Researcher: The target is 7,8-dihydroneopterin aldolase from Oceanospirillaceae, and the binder is a small three-helix protein.

Target sequence: MDKTFIRDLKVHAIIGVYDFERKHAQPLSFDIEMTSDLTKAGESDDLNYAINYAAVSQDVIDLTKSLKPQLIERLADAVAAMILEKYQPESVTIRISKPDAVAAASAVGVEITRSKNSQR

Starting binder sequence: GAAFRREADRMLDEPIRLADEGEDFEPAFSALMAALEADGGERSVLELHYVRKLRERFREERQ

A model of the two together, with the target as the first chain:
Amino acid sequence: MDKTFIRDLKVHAIIGVYDFERKHAQPLSFDIEMTSDLTKAGESDDLNYAINYAAVSQDVIDLTKSLKPQLIERLADAVAAMILEKYQPESVTIRISKPDAVAAASAVGVEITRSKNSQR
Amino acid sequence: GAAFRREADRMLDEPIRLADEGEDFEPAFSALMAALEADGGERSVLELHYVRKLRERFREERQ
Repeated sequence: MDKTFIRDLKVHAIIGVYDFERKHAQPLSFDIEMTSDLTKAGESDDLNYAINYAAVSQDVIDLTKSLKPQLIERLADAVAAMILEKYQPESVTIRISKPDAVAAASAVGVEITRSKNSQR
Repeated sequence: GAAFRREADRMLDEPIRLADEGEDFEPAFSALMAALEADGGERSVLELHYVRKLRERFREERQ
């Protein structure tokens, strides 16, 4: 299945459970893959058949800054639901990384996959 | 305890405010970090790491 991807989308946002984490934004990194059939976009050169990764990127930034979640699991779920609803890929894989969360690790995070067909 | 936690929370507001105002935030970070180091509790250790990273980001934003 063909993929449209966004790699290392950097967003500064309020996230976490500790009071001190709620006082100022911290960096997050998104890696996003959206599966769809890209044949028609490739054959036609018509934007209407492609996933607008710039618009997706801006929507992810906006949702992340407004949601101010405690858990990255909640954020991942919300972002996946938004992308499926608005951009209608067959599936979306989202990895969210917190590079500053654990001193001994370069990053910690979650990766989820959601599809139009929730049976998966 | 609770008194220290309230003081630490107040102390964190200062370097954030100074950074927003374009003022010298370094003394405020130093004071907070010293207090967290002296306390040494589990939450203070976690907060110390967060504060170090925040200071690094504020330094980068000045340049």

Structures and binding effects alike are computed here, and none has been tested in the laboratory.

The starting binder is the first template. Its His49, in helix 3, hydrogen-bonds to the backbone of the target's Asp100 and packs against the target's Ala103. Should I expect serine in place of His49 to leave binding to the target intact, or change it?

Modeller: Change it, for the worse, and by a wide predicted margin. The template stays as it was. The variant has no trustworthy docked position, so no new contacts can be read for Ser49. Serine is still polar, but it is much smaller than histidine, and it probably cannot fill the same space beside the target's loop.

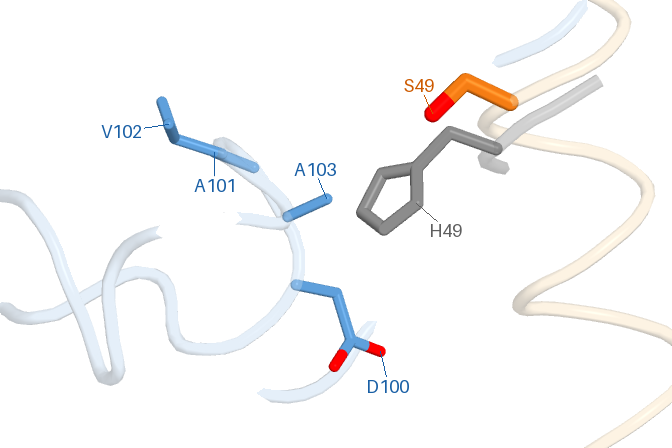
Serine in place of the binder's His49, near the target's Asp100, Ala101, Val102 and Ala103; the old side chain is gray, the new one orange and the target's residues blue. Only one of the repeated predictions is pictured each time, with dashes for its possible hydrogen bonds; the description keeps to bonds found in a majority of the models.

Researcher: Next is Asp9, in helix 1. Its backbone hydrogen-bonds to the target's Lys23, while its negative side chain lies close to the target's Asp19, which is also negative. Does glutamine in place of Asp9 reduce the binder's affinity for the target?

Modeller: Yes, the predicted affinity seems to decrease, and the drop is large. The template is unchanged. The modelling does not settle on a reliable placement for this variant. That is surprising, because neutral glutamine removes a like-charge clash with Asp19. The contacts don't explain the loss.

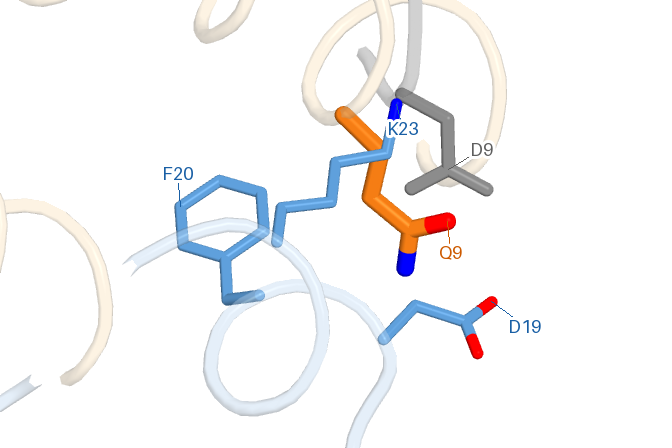
Glutamine in place of the binder's Asp9, with the target's Asp19, Phe20 and Lys23.

Researcher: I wonder if you could help me understand the effect of glutamate in place of Arg57 on how well the binder recognises the target. Arg57, in helix 3, forms a salt bridge with the target's Asp100, hydrogen-bonds to the backbone of its Ala25 and packs against its Pro27.

Modeller: Recognition suffers in the prediction, plainly though not drastically, and the template keeps Arg57. Glu57 gives up all three of those contacts and hydrogen-bonds to the target's His12 instead. Elsewhere, the binder's Tyr50 gains packing against the target's Gln26. The likely problem is charge: a positive side chain that suited Asp100 has become a negative one.

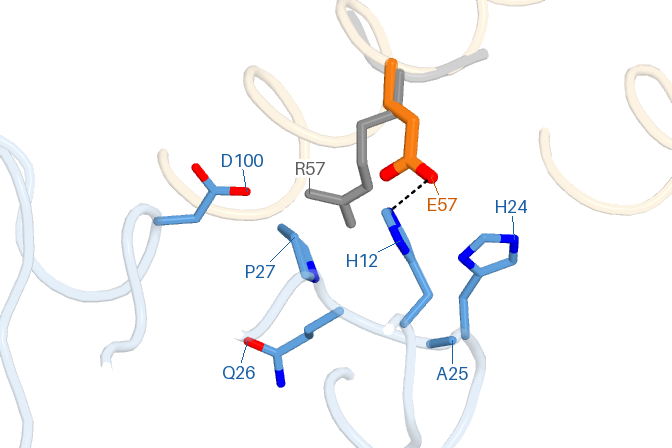
Glutamate in place of the binder's Arg57, with the target's His12, His24, Ala25, Gln26, Pro27 and Asp100.

Researcher: Consider aspartate in place of Leu46. The leucine is in helix 3 and packs against the target's Tyr18. Does the replacement raise, lower, or preserve binding to the target?

Modeller: It lowers it, by a plain predicted margin, so the template is retained. Asp46 leaves Tyr18, packs against the target's Val102 and hydrogen-bonds to the backbone of its Ala103. Other contacts shift too. The binder's Tyr50 loses its hydrogen bonds to the backbone of the target's Phe20 and His24 but packs against Gln26. His49 packs against Asp100 instead of hydrogen-bonding to its backbone, and Asp9 now packs against Asp19. A small charged side chain is probably a poor substitute for a greasy one facing Tyr18.

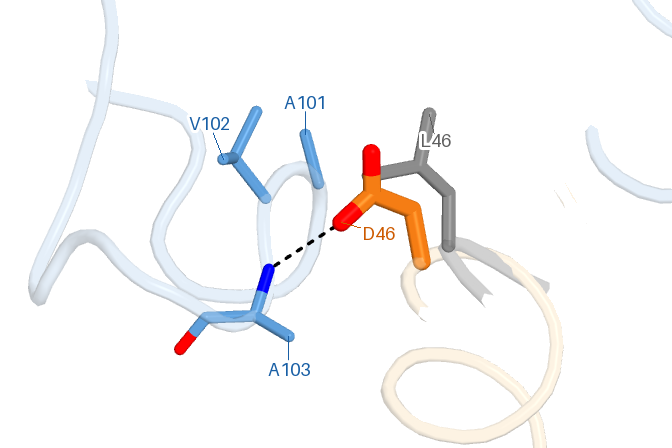
Aspartate in place of the binder's Leu46, with the old binder laid onto the new pose and the target's Ala101, Val102 and Ala103 drawn.

Researcher: Staying at that position, should I expect tryptophan in place of Leu46 to leave binding to the target intact, or change it? This side chain is large and aromatic, where leucine is smaller and purely greasy.

Modeller: Change it, for the worse, again by a plain predicted margin. Leu46 remains in the template. Trp46 keeps the packing against the target's Tyr18, adds packing against its Glu21 and hydrogen-bonds to the backbone of its Ala101. The binder's Val51 also picks up packing against Phe20. More contacts have not meant better predicted binding. Tryptophan's extra bulk may cost more than it brings, though the contacts alone don't show how.

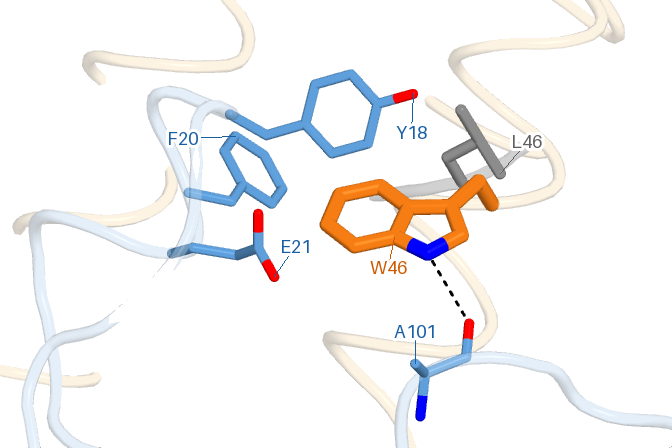
Tryptophan in place of the binder's Leu46, with the target's Tyr18, Phe20, Glu21 and Ala101.

Researcher: Towards the end of helix 3, Phe58 packs against the target's His24. Does glutamine in place of Phe58 reduce the binder's affinity for the target?

Modeller: Yes, the modelled affinity seems to decrease, and steeply. The template carries on with Phe58. No dependable arrangement of the complex emerges, so what Gln58 would touch is unknown. Glutamine is polar and lacks an aromatic ring, which probably makes it a weak replacement for phenylalanine against the histidine.

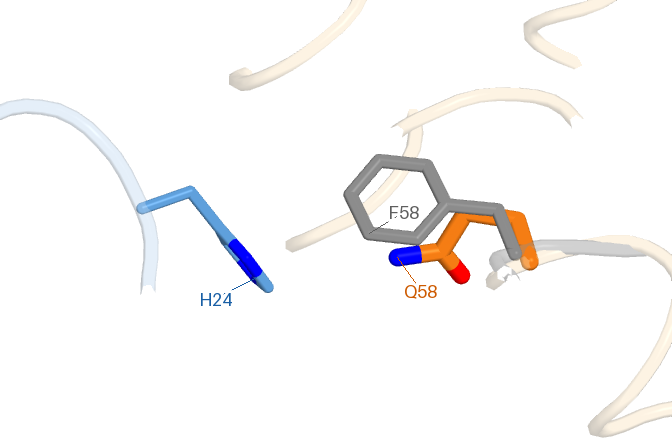
Glutamine in place of the binder's Phe58, with the variant laid onto the template's pose beside the target's His24.

Researcher: Leu54 is also in helix 3 and also packs against the target's His24. I wonder if you could help me understand the effect of tyrosine in place of Leu54 on how well the binder recognises the target.

Modeller: Recognition suffers, with a large predicted loss, and the template does not change. The model gives no pose firm enough to support a list of contacts. Tyrosine is bulkier than leucine and carries a polar hydroxyl, so it may simply be too big for a spot that leucine fills.

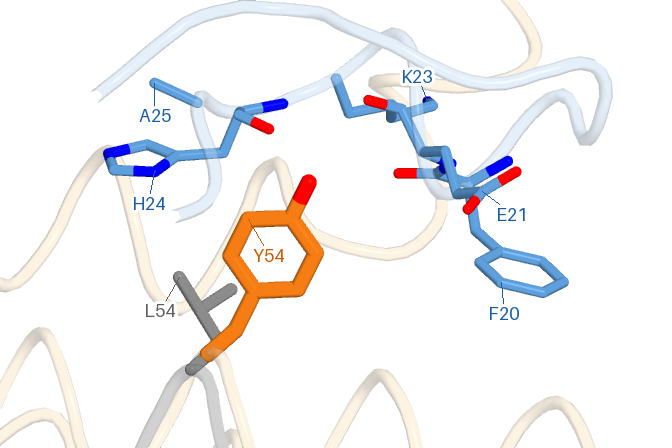
Tyrosine in place of the binder's Leu54, with the variant laid onto the template's pose and the target's Phe20, Glu21, Lys23, His24 and Ala25 drawn.

Researcher: Consider glycine in place of Tyr50. This helix 3 tyrosine packs against the target's Phe20 and Glu21 and hydrogen-bonds to the backbone of its Phe20 and His24. Does the replacement raise, lower, or preserve binding to the target?

Modeller: It lowers it, and the predicted fall is large. Tyr50 stays in the template. With glycine there, the binder's placement on the target becomes too uncertain to interpret. Glycine has no side chain to pack or to hydrogen-bond, so everything the tyrosine side chain supplied is presumably gone.

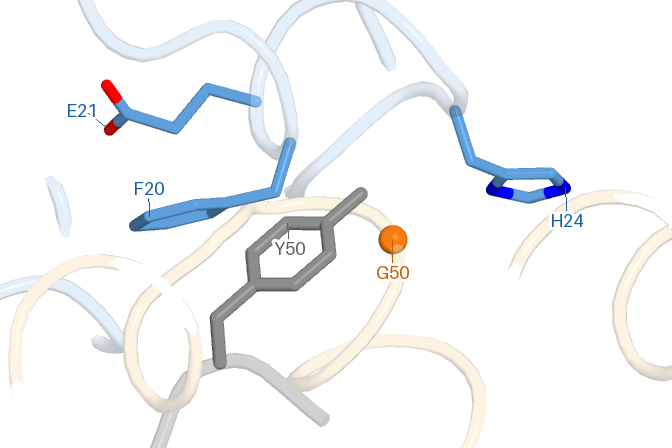
Glycine in place of the binder's Tyr50, with the variant laid onto the template's pose near the target's Phe20, Glu21 and His24.

Researcher: Back in helix 1, Asp13 forms a salt bridge with the target's Lys23. Should I expect valine in place of Asp13 to leave binding to the target intact, or change it?

Modeller: Change it, for the worse, with a large predicted loss. The template keeps Asp13. The variant's pose cannot be relied on, so Val13 has no contacts to report. Valine is uncharged and cannot pair with the lysine, and losing that salt bridge is the likely cause.

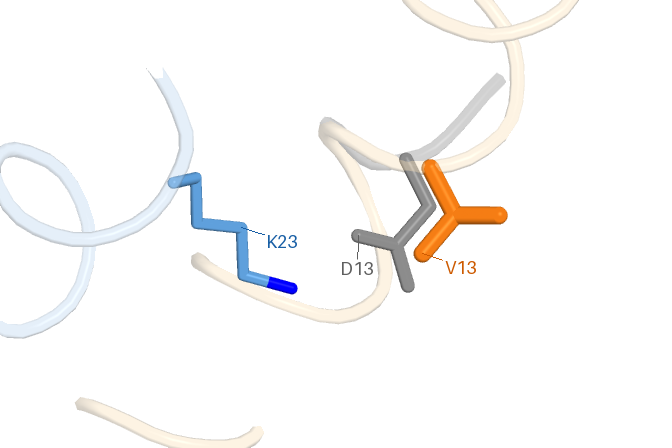
Valine in place of the binder's Asp13, with the variant laid onto the template's pose beside the target's Lys23.

Researcher: Let me return to Tyr50, with its packing against the target's Phe20 and Glu21 and its hydrogen bonds to the backbone of Phe20 and His24. Does leucine in place of Tyr50 reduce the binder's affinity for the target? Unlike glycine, leucine still offers a greasy side chain.

Modeller: Yes, the expected affinity seems to decrease, again by a wide margin, and the template stands. Here too the modelling fails to fix the binder in a credible position. Leucine lacks both the aromatic ring and the hydroxyl of tyrosine. Either loss could matter, and this variant cannot separate them.

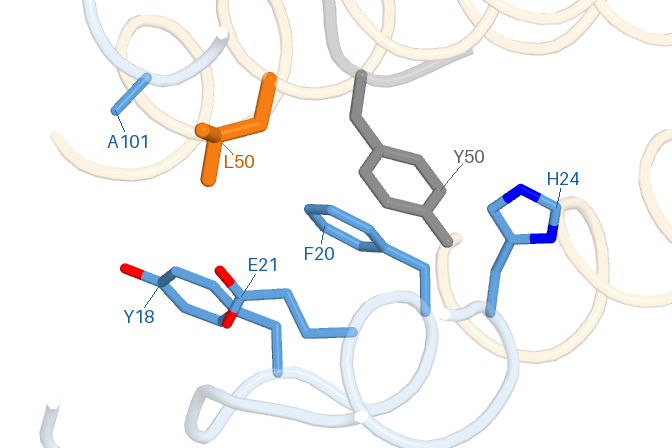
Leucine in place of the binder's Tyr50, with the target's Tyr18, Phe20, Glu21, His24 and Ala101.

Researcher: Arg43, in helix 3, forms a salt bridge with the target's Asp19 and packs against its Phe20. I wonder if you could help me understand the effect of glutamate in place of Arg43 on how well the binder recognises the target.

Modeller: Recognition improves, by a plain predicted margin, so the template now carries Glu43. The new side chain packs against the target's Tyr18 as well as Phe20, but the salt bridge with Asp19 is gone. Reversing the charge near an aspartate would normally look unfavorable. The added Tyr18 contact may help, but the contacts don't fully account for the gain.

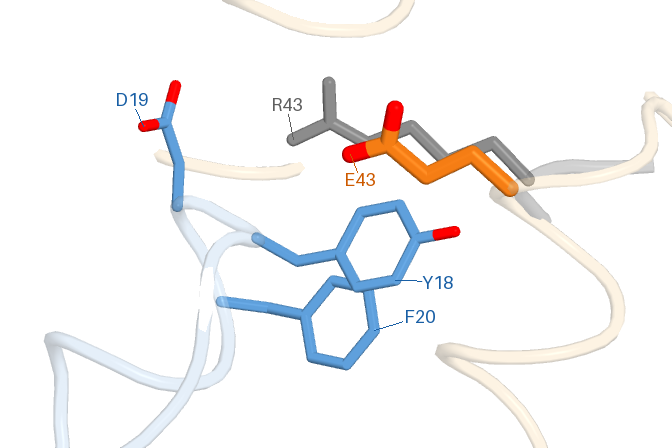
Glutamate in place of the binder's Arg43, with the target's Tyr18, Asp19 and Phe20.

Researcher: With Glu43 in place, consider phenylalanine in place of Tyr50. It keeps the aromatic ring but drops the hydroxyl, and the tyrosine has been hydrogen-bonding to the backbone of the target's Phe20 and His24 while packing against Phe20 and Glu21. Does the replacement raise, lower, or preserve binding to the target?

Modeller: It raises it, by a plain predicted margin. The template now holds both Glu43 and Phe50. Phe50 makes neither hydrogen bond, but it packs against the target's Phe20, Glu21 and Gln26. Set beside the losses with glycine and leucine, this suggests that the aromatic ring matters more here than the hydroxyl. One caution is that those two were tried while Arg43 was still present.

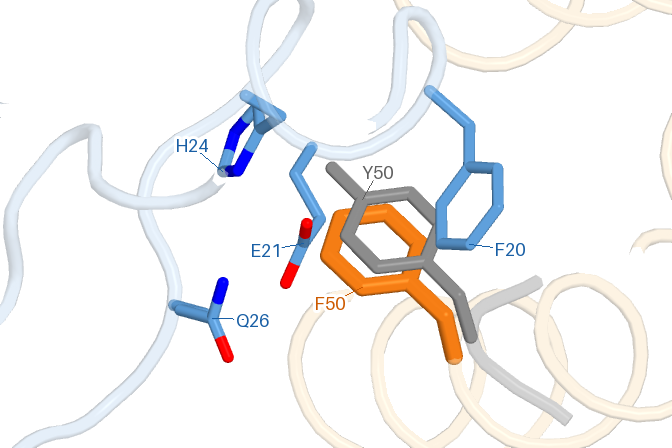
Phenylalanine in place of the binder's Tyr50, with the target's Phe20, Glu21, His24 and Gln26.

Researcher: Asp39 sits in helix 2 and has no steady contact with the target. Should I expect glutamate in place of Asp39 to leave binding to the target intact, or change it?

Modeller: Leave it intact, as far as the prediction can tell. The template keeps Asp39. Glu39 has no steady contact with the target either. The replacement preserves the negative charge and adds only a little length, away from the interface, so a neutral result is unsurprising.

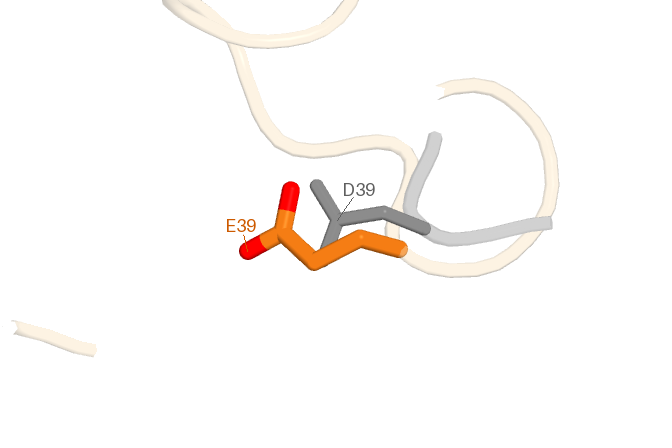
Glutamate in place of the binder's Asp39, with no target residue close enough to be drawn.

Researcher: Glu47, in helix 3, packs against the target's Phe20. Does leucine in place of Glu47 reduce the binder's affinity for the target? On paper, a greasy side chain might seem a natural partner for phenylalanine.

Modeller: Yes, the predicted affinity seems to decrease, and by a large amount, so Glu47 remains in the template. Leu47 still packs against Phe20. Around it, the binder's Glu43 loses its packing against Phe20 and Ile16 loses its packing against Lys23, while Lys53 gains a salt bridge with Asp100. Those lost neighbouring contacts may contribute, but they don't obviously explain so large a drop.

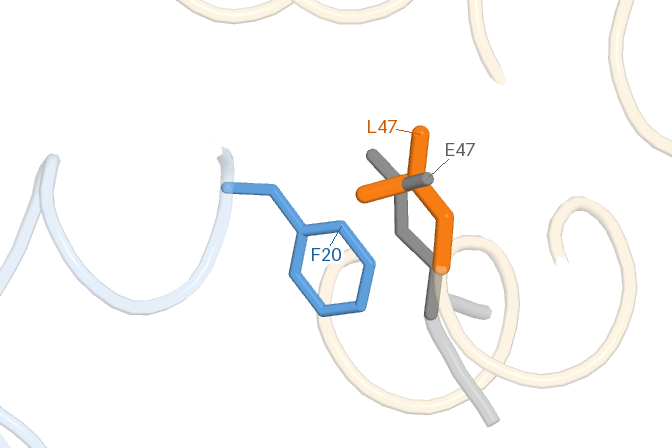
Leucine in place of the binder's Glu47, with the target's Phe20.

Researcher: At the same position, where Glu47 packs against the target's Phe20, I wonder if you could help me understand the effect of methionine in place of Glu47 on how well the binder recognises the target.

Modeller: Recognition suffers, plainly in the prediction but less severely than with leucine. The template is not updated. Met47 also keeps the packing against Phe20, and once more the binder's Glu43 loses its own contact there. Both replacements remove a negative charge, which may be part of the reason. Touching Phe20 is evidently not enough by itself.

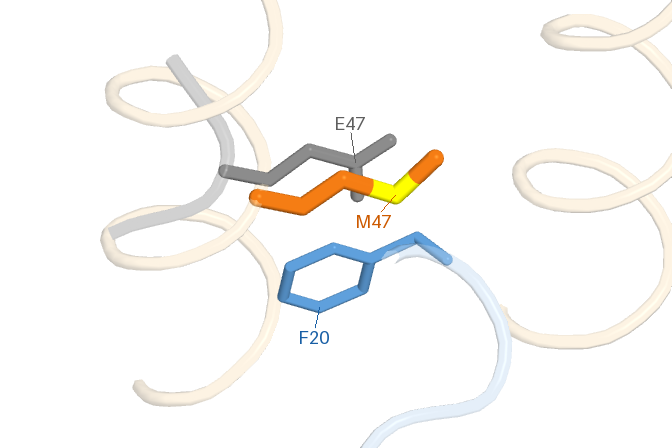
Methionine in place of the binder's Glu47, with the target's Phe20.

Researcher: Consider leucine in place of Arg57, the residue that forms a salt bridge with the target's Asp100, hydrogen-bonds to the backbone of its Ala25 and packs against its Pro27. Does the replacement raise, lower, or preserve binding to the target?

Modeller: It lowers it, with a large predicted loss, and Arg57 stays in the template. Leu57 has only a marginal contact with the target's His24. Two salt bridges appear elsewhere, from the binder's Asp9 to Lys23 and from its Lys53 to Asp100, yet they do not rescue the prediction. Leucine is shorter and uncharged, so it likely cannot replace what the arginine does.

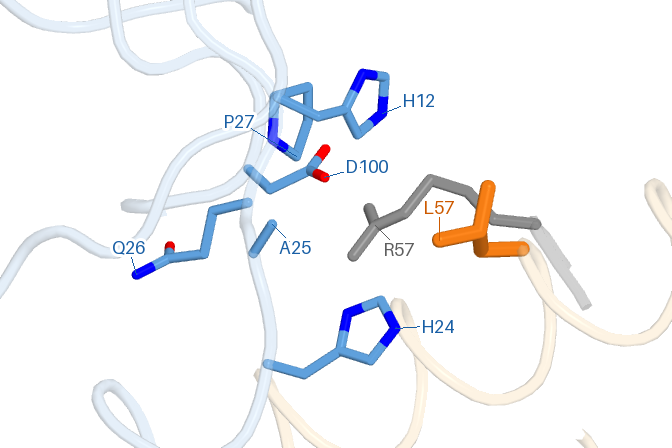
Leucine in place of the binder's Arg57, with the target's His12, His24, Ala25, Gln26, Pro27 and Asp100.

Researcher: Methionine is longer and more flexible than leucine, though still uncharged. Given Arg57's contacts with the target's Asp100, Ala25 and Pro27, should I expect methionine in place of Arg57 to leave binding to the target intact, or change it?

Modeller: Change it, for the worse, by a plain predicted margin. The template holds on to Arg57. Met57 packs against the target's His12 and makes none of the arginine's former contacts. Glutamate, leucine and methionine all lack a positive charge, and all three are predicted to bind less well, which fits a real need for that charge near Asp100.

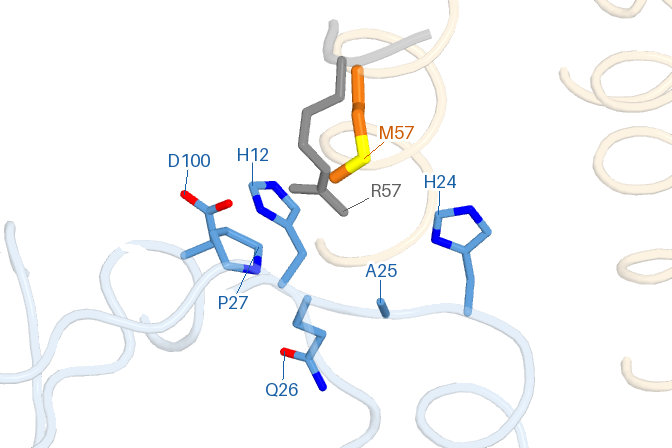
Methionine in place of the binder's Arg57, with the target's His12, His24, Ala25, Gln26, Pro27 and Asp100.

Researcher: In helix 1, Leu12 packs against the target's Phe20 and Lys23. Does lysine in place of Leu12 reduce the binder's affinity for the target?

Modeller: Yes, the modelled affinity seems to decrease, and the loss is large. Leu12 is kept in the template. The complex can no longer be placed with any assurance, so Lys12's contacts are unknown. The replacement swaps a greasy side chain for a positive one near the target's own Lys23, and repulsion between like charges is a likely contributor.

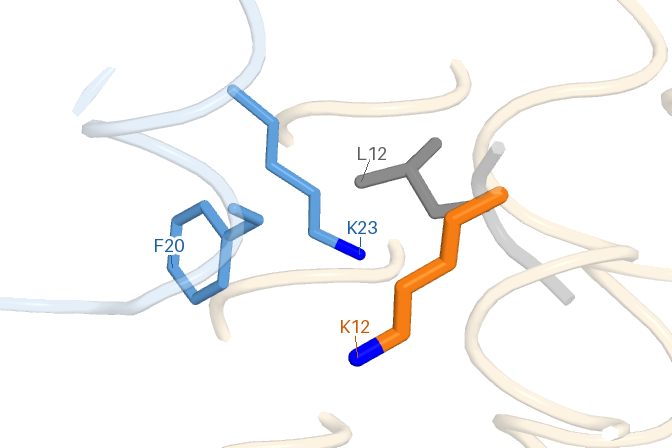
Lysine in place of the binder's Leu12, with the target's Phe20 and Lys23.

Researcher: Arg10 is also in helix 1 but has no steady contact with the target. I wonder if you could help me understand the effect of tryptophan in place of Arg10 on how well the binder recognises the target.

Modeller: Recognition looks essentially the same in the prediction, and the template keeps Arg10. Trp10 makes no steady contact with the target either. Even a drastic change of size and charge seems to matter little at a position that does not reach the target.

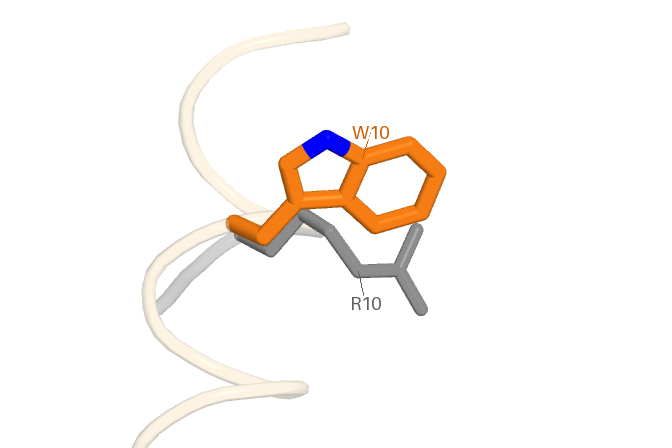
Tryptophan in place of the binder's Arg10, with no target residue close enough to be drawn.

Researcher: Which design is best overall, then?

Modeller: The template carrying glutamate in place of Arg43 and phenylalanine in place of Tyr50. Its predicted binding is far better than the starting binder's, and its modelled interface is well defined.

Final binder sequence: GAAFRREADRMLDEPIRLADEGEDFEPAFSALMAALEADGGEESVLELHFVRKLRERFREERQ

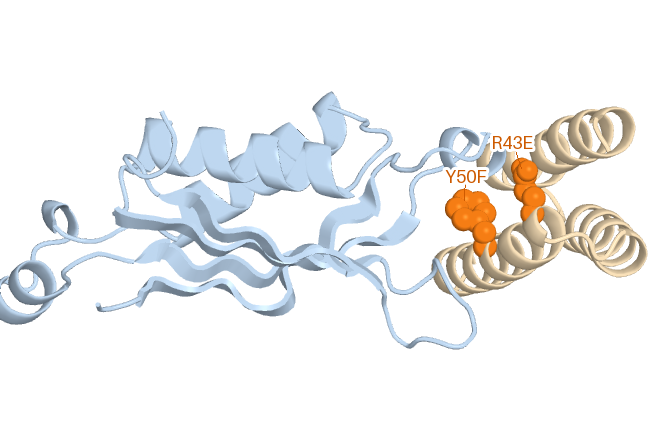
The whole final complex, with the target pale blue, the binder pale orange and the side chains that differ from the start shown as orange spheres.

Researcher: What does this target want from a binder?

Modeller: The predictions favor two helices, 1 and 3, working together around the target's Phe20, Lys23 and His24, with helix 3 also reaching the loop from Asp100 to Ala103.

In helix 1, they favor a greasy residue at position 12, against Phe20 and Lys23, and a negative one at 13 to pair with Lys23. A positive charge at 12 or an uncharged residue at 13 is best avoided. Asp9 is worth keeping, although its benefit is unexplained.

In helix 3, position 50 seems to need an aromatic ring against Phe20, and phenylalanine is preferred to tyrosine in the template with Glu43. Avoid glycine and leucine there. Position 57 calls for arginine, close to Asp100 and Pro27. Leucine suits 46 and 54: aspartate and tryptophan both lose at 46, and tyrosine loses at 54. Phenylalanine is favored over glutamine at 58, beside His24, and histidine over serine at 49, beside Ala103.

Glutamate is favored at 43 and 47, near Phe20. At 43 it beats arginine despite giving up a salt bridge, and at 47 it beats leucine and methionine even though both still touch Phe20. So neither charge pairing nor greasy contact is a safe guide alone.

Positions 10 and 39, which don't reach the target, tolerated the single replacement tried at each. They look like freer places to adjust other properties, while the contacting positions deserve caution.